Reading a nanobody interface on ribosomal protein L7Ae

The surface this nanobody covers on ribosomal protein L7Ae, from Lutispora thermophila, is a stretch of strand flanked by helices and loops. All structures and outcomes here are computed, and none is confirmed by experiment.

Target: MLGMAYKAGQVVTGEDTTRNAIRKNRVKLLIIAEDASDNTKKRFINSSVYYNVPYVICLTKIEMSRSLGQKIRSVAGIIDEGIAKYLMNLVENCV

Starting nanobody: QVQLQESGGGLVQPGGSLRLSCAASGRTSSTNDWSWFRQAPGKEREFVATALDYGDRIFYADSVQGRFTVSRDNAKNTVYLQMNSLKPEDTAVYYCAIANRGRGGYYSIYWGQGTQVTVSS

Structure prediction before any mutation:
Amino acid sequence: MLGMAYKAGQVVTGEDTTRNAIRKNRVKLLIIAEDASDNTKKRFINSSVYYNVPYVICLTKIEMSRSLGQKIRSVAGIIDEGIAKYLMNLVENCV
Amino acid sequence: QVQLQESGGGLVQPGGSLRLSCAASGRTSSTNDWSWFRQAPGKEREFVATALDYGDRIFYADSVQGRFTVSRDNAKNTVYLQMNSLKPEDTAVYYCAIANRGRGGYYSIYWGQGTQVTVSS
Repeated sequence: MLGMAYKAGQVVTGEDTTRNAIRKNRVKLLIIAEDASDNTKKRFINSSVYYNVPYVICLTKIEMSRSLGQKIRSVAGIIDEGIAKYLMNLVENCV
Repeated sequence: QVQLQESGGGLVQPGGSLRLSCAASGRTSSTNDWSWFRQAPGKEREFVATALDYGDRIFYADSVQGRFTVSRDNAKNTVYLQMNSLKPEDTAVYYCAIANRGRGGYYSIYWGQGTQVTVSS
């Protein structure tokens, strides 16, 4: 699902791109990798709280890259509300 | 659903100390991340500190590192911000925020009303 949503422009990734999307109120759910660095977690959690964006800490960077069909990534911003809601129902086992 | 009440603000001289409290009431889960932000006159709200439940991690803005300390009392649903060695540039309205993890596993964010801290001789 994430890979198809990414190709359809419904998921953003990459730290700068995702932060810009958060600031523009485009992100409906932020996913932060469990093994993201402390600086990455600090930066993105702060942005999420500031802009009132729901977030989860879930997936390793490898799992995220595999789902997106992309390079190793620490964060993914879900743009589509329906996809965000669906994913929230799947992440009950995340930390 | 969740209401936050900050307290402990006031007027203090440079070099002084204050302790802010933020008490949560209403429906809270056992998993919460707490944040402090502040907004000085004419400036944008800025990050001060976050206490994550995940891994019991605490992060501070560079400008307050070593001077401010966050602590939490889970039994009272309260977080504290101990502010030492206060400077005039710390003058701001201080806001508490909670990221409360709901049944869906994602965090919902709630803000308090703010408490004024003024550092002036």

Numbering is sequential along each chain, with no antibody scheme applied. Substitutions are always in the binder, and each mutant is compared with the parent, the best design so far.

1. Q: In CDR3, Ala99 and Tyr107 rest on target Tyr55, and Tyr107 also pairs with its backbone. Might A99V/Y107W be expected to bind more poorly? A: No, it should bind better, and it becomes the parent. Val99 stays on Tyr55, while Trp107 reaches target Val53, Pro54 and Met88, the last two previously covered by binder Tyr106. The broader ring plausibly suits this nonpolar patch, though neither substitution is isolated.

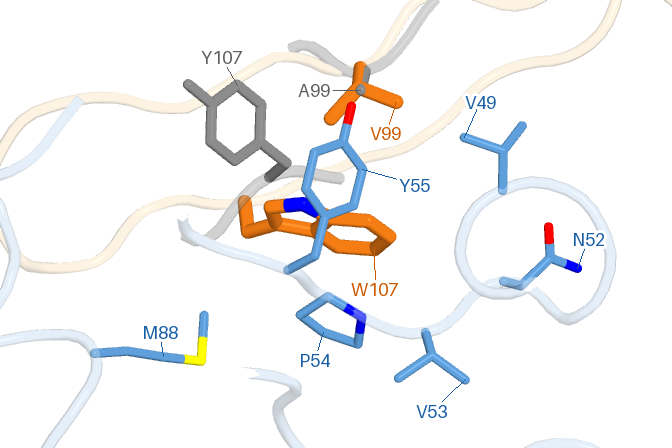
Y107W/A99V near target Val53, Pro54, Tyr55 and Met88, old binder overlaid on the new pose, with old side chains gray, new ones orange and target residues blue. In every panel, a dashed line is a polar contact in that particular model; only those that persist from model to model count as bonds in the text.

2. Q: Arg57 in CDR2 forms a salt bridge with target Asp38 but lies near target Lys41; Val99 and Trp107 sit as just described. Is R57E/V99A/W107Y something I'd regret ordering? A: Not really; predicted binding is about the same, and the parent stays. Glu57 pairs with Lys41 but neighbors Asp38, perhaps trading one repulsion for another. Ala99 and Tyr107 contact Tyr55; why undoing the earlier pair costs nothing here is unclear.

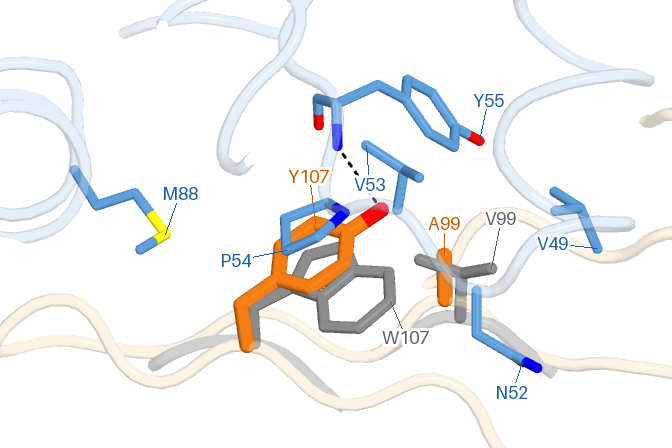
W107Y/V99A beside target Pro54, Tyr55 and Met88.

3. Q: In CDR2, Tyr54 touches target Ile57 and Val95, and Phe59 covers target Asp38, Lys41 and Lys42. Val99 meets target Tyr55. Before I order Y54F/F59D/V99I, does it hurt binding? A: Yes, predicted binding suffers badly, and no reliable pose emerges. Losing the ring and putting an acid beside Asp38 may contribute.

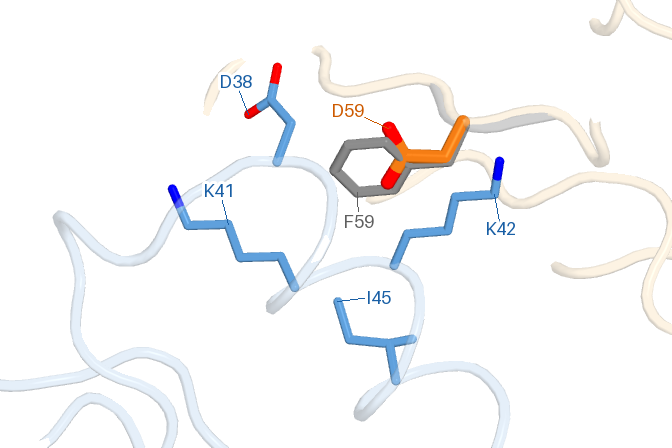
F59D near target Asp38, Lys41 and Lys42, overlaid on the earlier pose.

4. Q: Ser35 in CDR1 grazes target Val49, Phe59 lies on the same charged helix, and Ile109 in CDR3 touches target Asn52. Does S35R/F59L/I109T leave binding intact? A: No, binding is predicted to be far worse, with the nanobody's placement uncertain. Arginine may crowd Val49 while the other substitutions reduce packing.

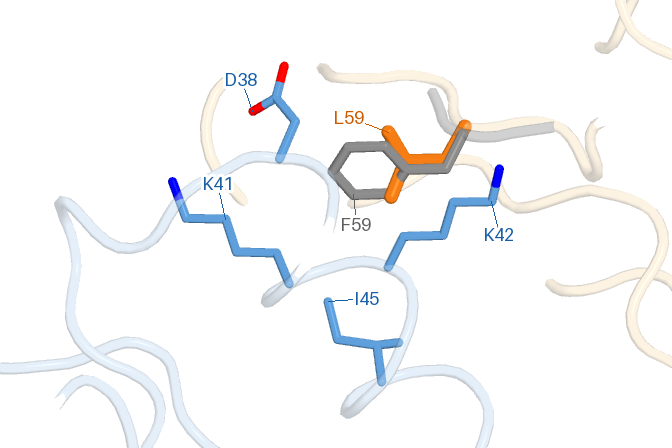
F59L near target Asp38, Lys41 and Lys42, overlaid on the earlier pose.

5. Q: Val99 leans on target Tyr55. Might V99S be expected to bind more poorly? A: No, it should bind better, and it becomes the parent. Ser99 keeps that contact and binder Trp107 gains target Leu29, although binder Tyr54 leaves target Val95. A smaller, unbranched side chain may let CDR3 settle.

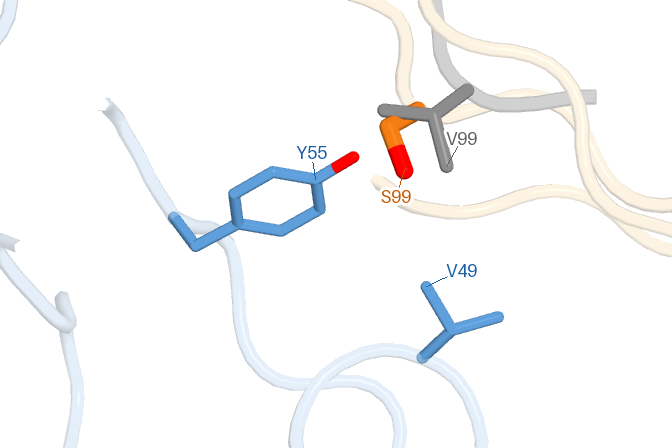
V99S beside target Val49 and Tyr55.

6. Q: Asp33 in CDR1 hydrogen-bonds to target Tyr55, Ser35 skims target Val49, and the backbone of Gly104 in CDR3 bonds to target Glu92. Would I regret ordering D33M/S35D/G104E? A: Probably; predicted binding falls sharply, without a dependable pose. Methionine cannot match aspartate's hydrogen bonding, and the new acids may fit poorly beside Val49 and Glu92.

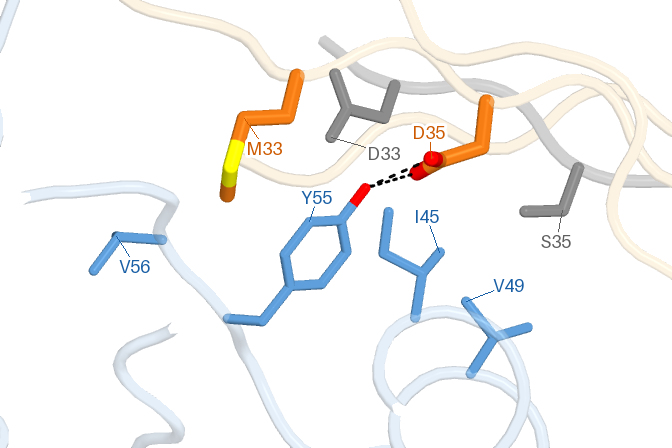
D33M/S35D near target Ile45, Val49 and Tyr55.

7. Q: Arg57 pairs with target Asp38, and Arg101 in CDR3 hydrogen-bonds to the backbone of target Tyr55. Before R57Y/R101I goes on the order sheet, does it hurt binding? A: Yes, heavily, in the prediction. Tyr57 only brushes target Asp38 and Lys41, and Ile101 finds no stable partner. A new bond from binder Ser99 to Tyr55 apparently cannot offset the lost polar links.

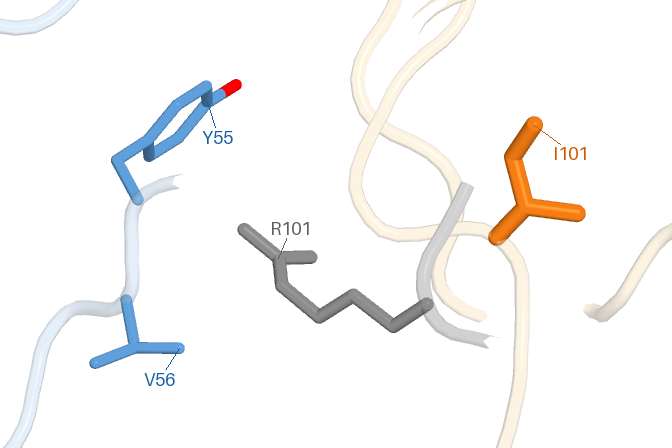
R101I beside target Tyr55 and Val56.

8. Q: Tyr54 rests on target Ile57, and Ile109 spans target Val49, Asn52 and Val53. Does Y54F/I109V leave binding intact? A: No, much weaker binding is predicted. Phe54 moves to target Val95, Val109 keeps only Val49, and binder Trp107 loses target Leu29 and Val56. Trimming a hydroxyl and a methylene may loosen the fit well beyond those positions.

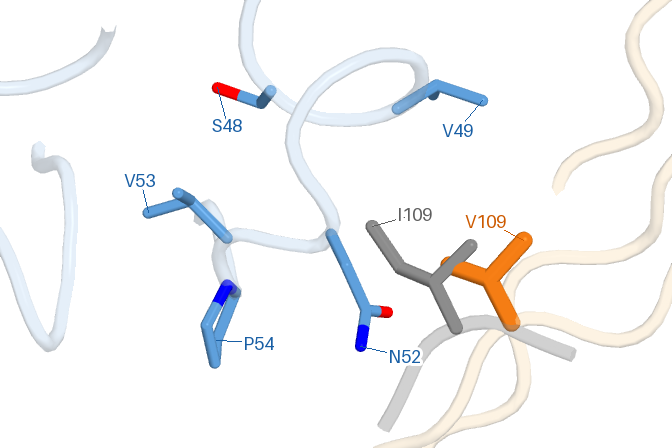
I109V near target Val49, Asn52 and Val53.

9. Q: Asp33 bonds to and lies against target Tyr55, while Gly102 in CDR3 hardly reaches target Glu92. Might D33W/G102R be expected to bind more poorly? A: Yes, far more poorly, and no trustworthy pose is found. Tryptophan may crowd Tyr55, or losing glycine may restrict the loop.

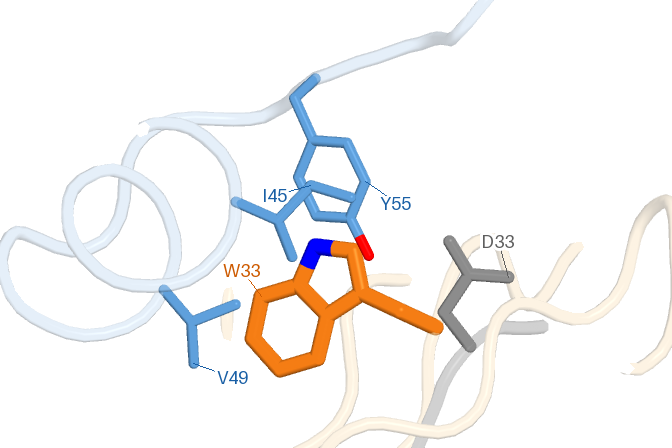
D33W near target Ile45, Val49 and Tyr55, overlaid on the earlier pose.

10. Q: Gly104 bonds to target Glu92 through its backbone. Is G104R an order I'd regret? A: Probably; predicted binding gets worse. Arg104 keeps that bond but adds no salt bridge, and binder Arg101 loses the backbone of target Tyr55. The loop may need glycine's flexibility.

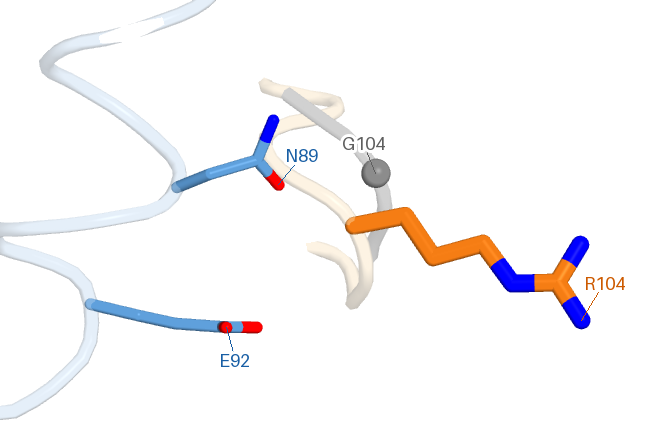
G104R beside target Asn89 and Glu92.

11. Q: Asp33 holds target Tyr55, and Gly104 holds target Glu92. Before I order D33G/G104A, does it hurt binding? A: Yes, binding is predicted to suffer. Both hydrogen bonds vanish, as do those from binder Arg101 to Tyr55 and binder Gly105 to target Asn89. Binder Asn32 steps in at Tyr55, apparently without making up the loss.

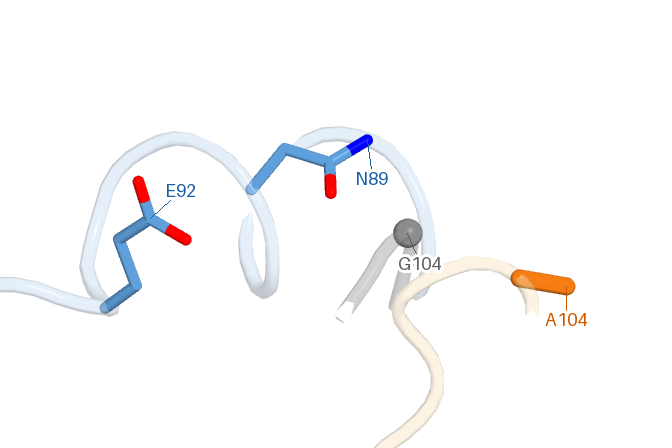
G104A beside target Asn89 and Glu92.

12. Q: Trp107 now nestles among target Leu29, Pro54, Val56, Met88 and Val91. Does W107Y leave binding intact? A: No, it impairs predicted binding. Tyr107 lies against target Tyr55 instead, leaving the nonpolar patch. This lone substitution suggests that tryptophan's larger ring matters in this parent.

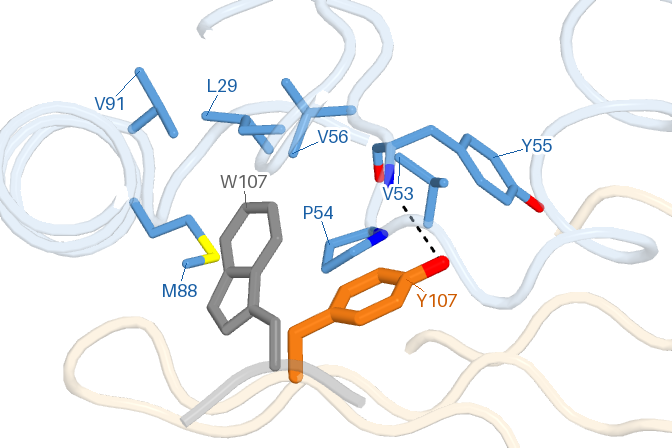
W107Y among target Leu29, Pro54, Tyr55, Val56, Met88 and Val91.

13. Q: Leu52 in CDR2 touches target Ile45, and Tyr54 touches target Ile57. Might L52G/Y54F be expected to bind more poorly? A: Yes, far poorer binding is expected. Neither new residue keeps a lasting contact, and binder Arg57 loses its salt bridge to target Asp38. Removing leucine probably leaves a gap, though Y54F may share responsibility.

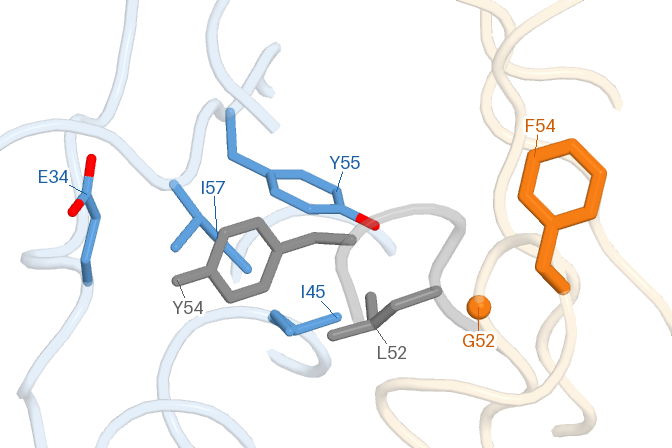
L52G/Y54F near target Ile45, Tyr55 and Ile57.

14. Q: Arg57 pairs with target Asp38, Asn100 in CDR3 has no regular partner, and Trp107 fills the nonpolar patch. Would I regret R57E/N100M/W107Y? A: Probably; predicted binding is much worse. The pose shifts, Glu57 sits near Asp38 with no compensating salt bridge, Met100 gains nothing, and Tyr107 moves to target Tyr55. Repulsion may compound the lost packing.

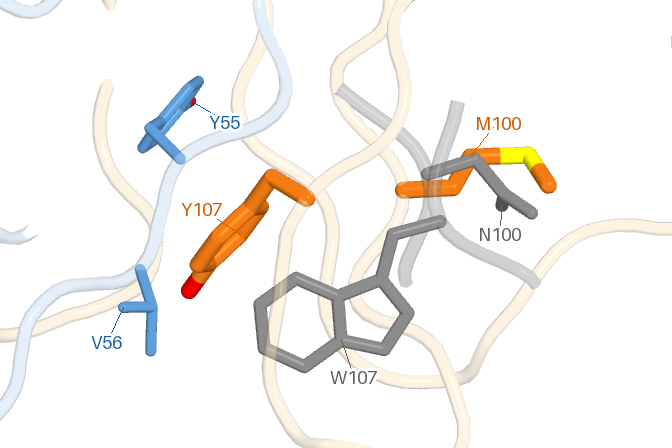
W107Y/N100M near target Tyr55 and Val56, old binder overlaid on the new pose.

15. Q: Trp107 covers the patch around target Leu29, Pro54 and Met88. Before I order W107S, does it hurt binding? A: Yes, predicted binding declines. Ser107 only grazes target Pro54, Tyr55 and Met88, and binder Arg101 loses its bond to Tyr55. Serine is presumably too small and polar for this surface.

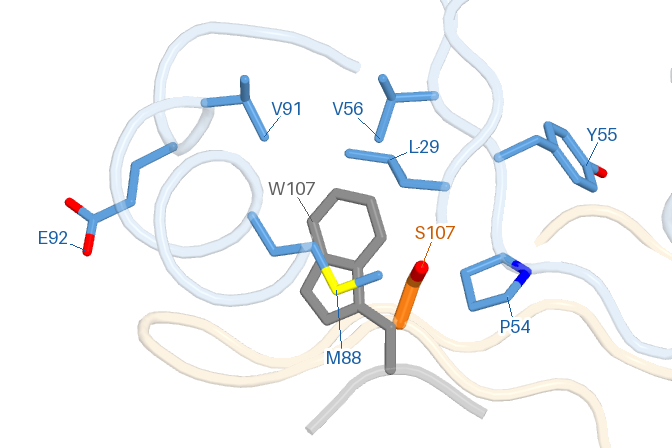
W107S among target Leu29, Pro54, Tyr55 and Met88.

16. Q: Thr31 in CDR1 brushes target Val95, Leu52 meets target Ile45, and Tyr54 meets target Ile57. Does T31N/L52V/Y54R leave binding intact? A: Yes, predicted binding improves, and the mutant is kept. Asn31 settles on Val95 and Val52 takes over Ile57. Arg54 forms a salt bridge with target Glu34 and bonds to the backbone of target Cys94, while binder Arg57 switches from target Asp38 to Glu34. Charge pairing plausibly helps, but no substitution is isolated.

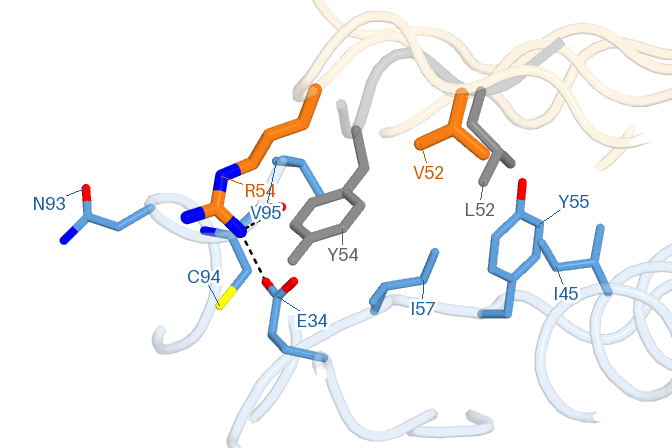
Y54R/L52V near target Glu34, Ile57, Cys94 and Val95.

That last mutant is the best overall. It differs from the start by T31N/L52V/Y54R/A99S/Y107W and is predicted to bind far better, with a confidently modelled interface.

Final nanobody: QVQLQESGGGLVQPGGSLRLSCAASGRTSSNNDWSWFRQAPGKEREFVATAVDRGDRIFYADSVQGRFTVSRDNAKNTVYLQMNSLKPEDTAVYYCAISNRGRGGYWSIYWGQGTQVTVSS

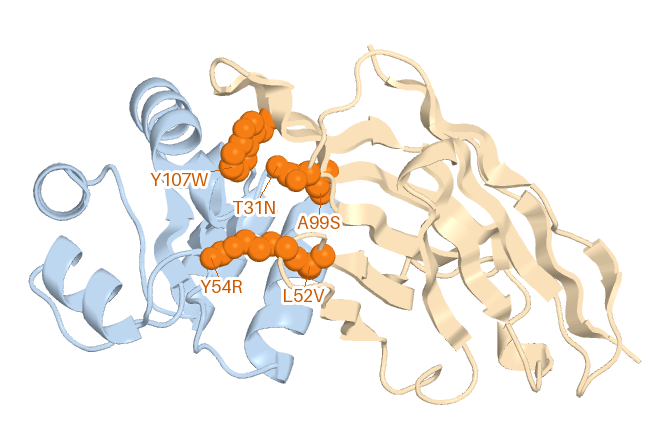
The final complex, target pale blue and binder pale orange, with side chains that differ from the start as orange spheres.

What does this target want? Single substitutions give the clearest evidence: the predictions favor tryptophan at binder position 107 for the patch around target Leu29, Pro54 and Met88, serine over valine at 99, and glycine over arginine at 104.

Combined substitutions suggest, less firmly, keeping binder Asp33 and Arg101 as hydrogen-bond partners for target Tyr55, and binder Arg54 and Arg57 as positive charges beside target Glu34. Nonpolar packing comes from binder Val52 on target Ile57, binder Phe59 along the helix bearing target Lys42, and binder Ile109 on target Val49. The framework residues Phe37, Phe47 and Trp111, never varied, also cover that helix.

The predictions disfavor shrinking binder Trp107 or adding a long side chain at 104. Mutants with phenylalanine at 54, a charge at 35, or a replacement for Asp33, Phe59 or Ile109 also fare poorly, though always alongside other substitutions.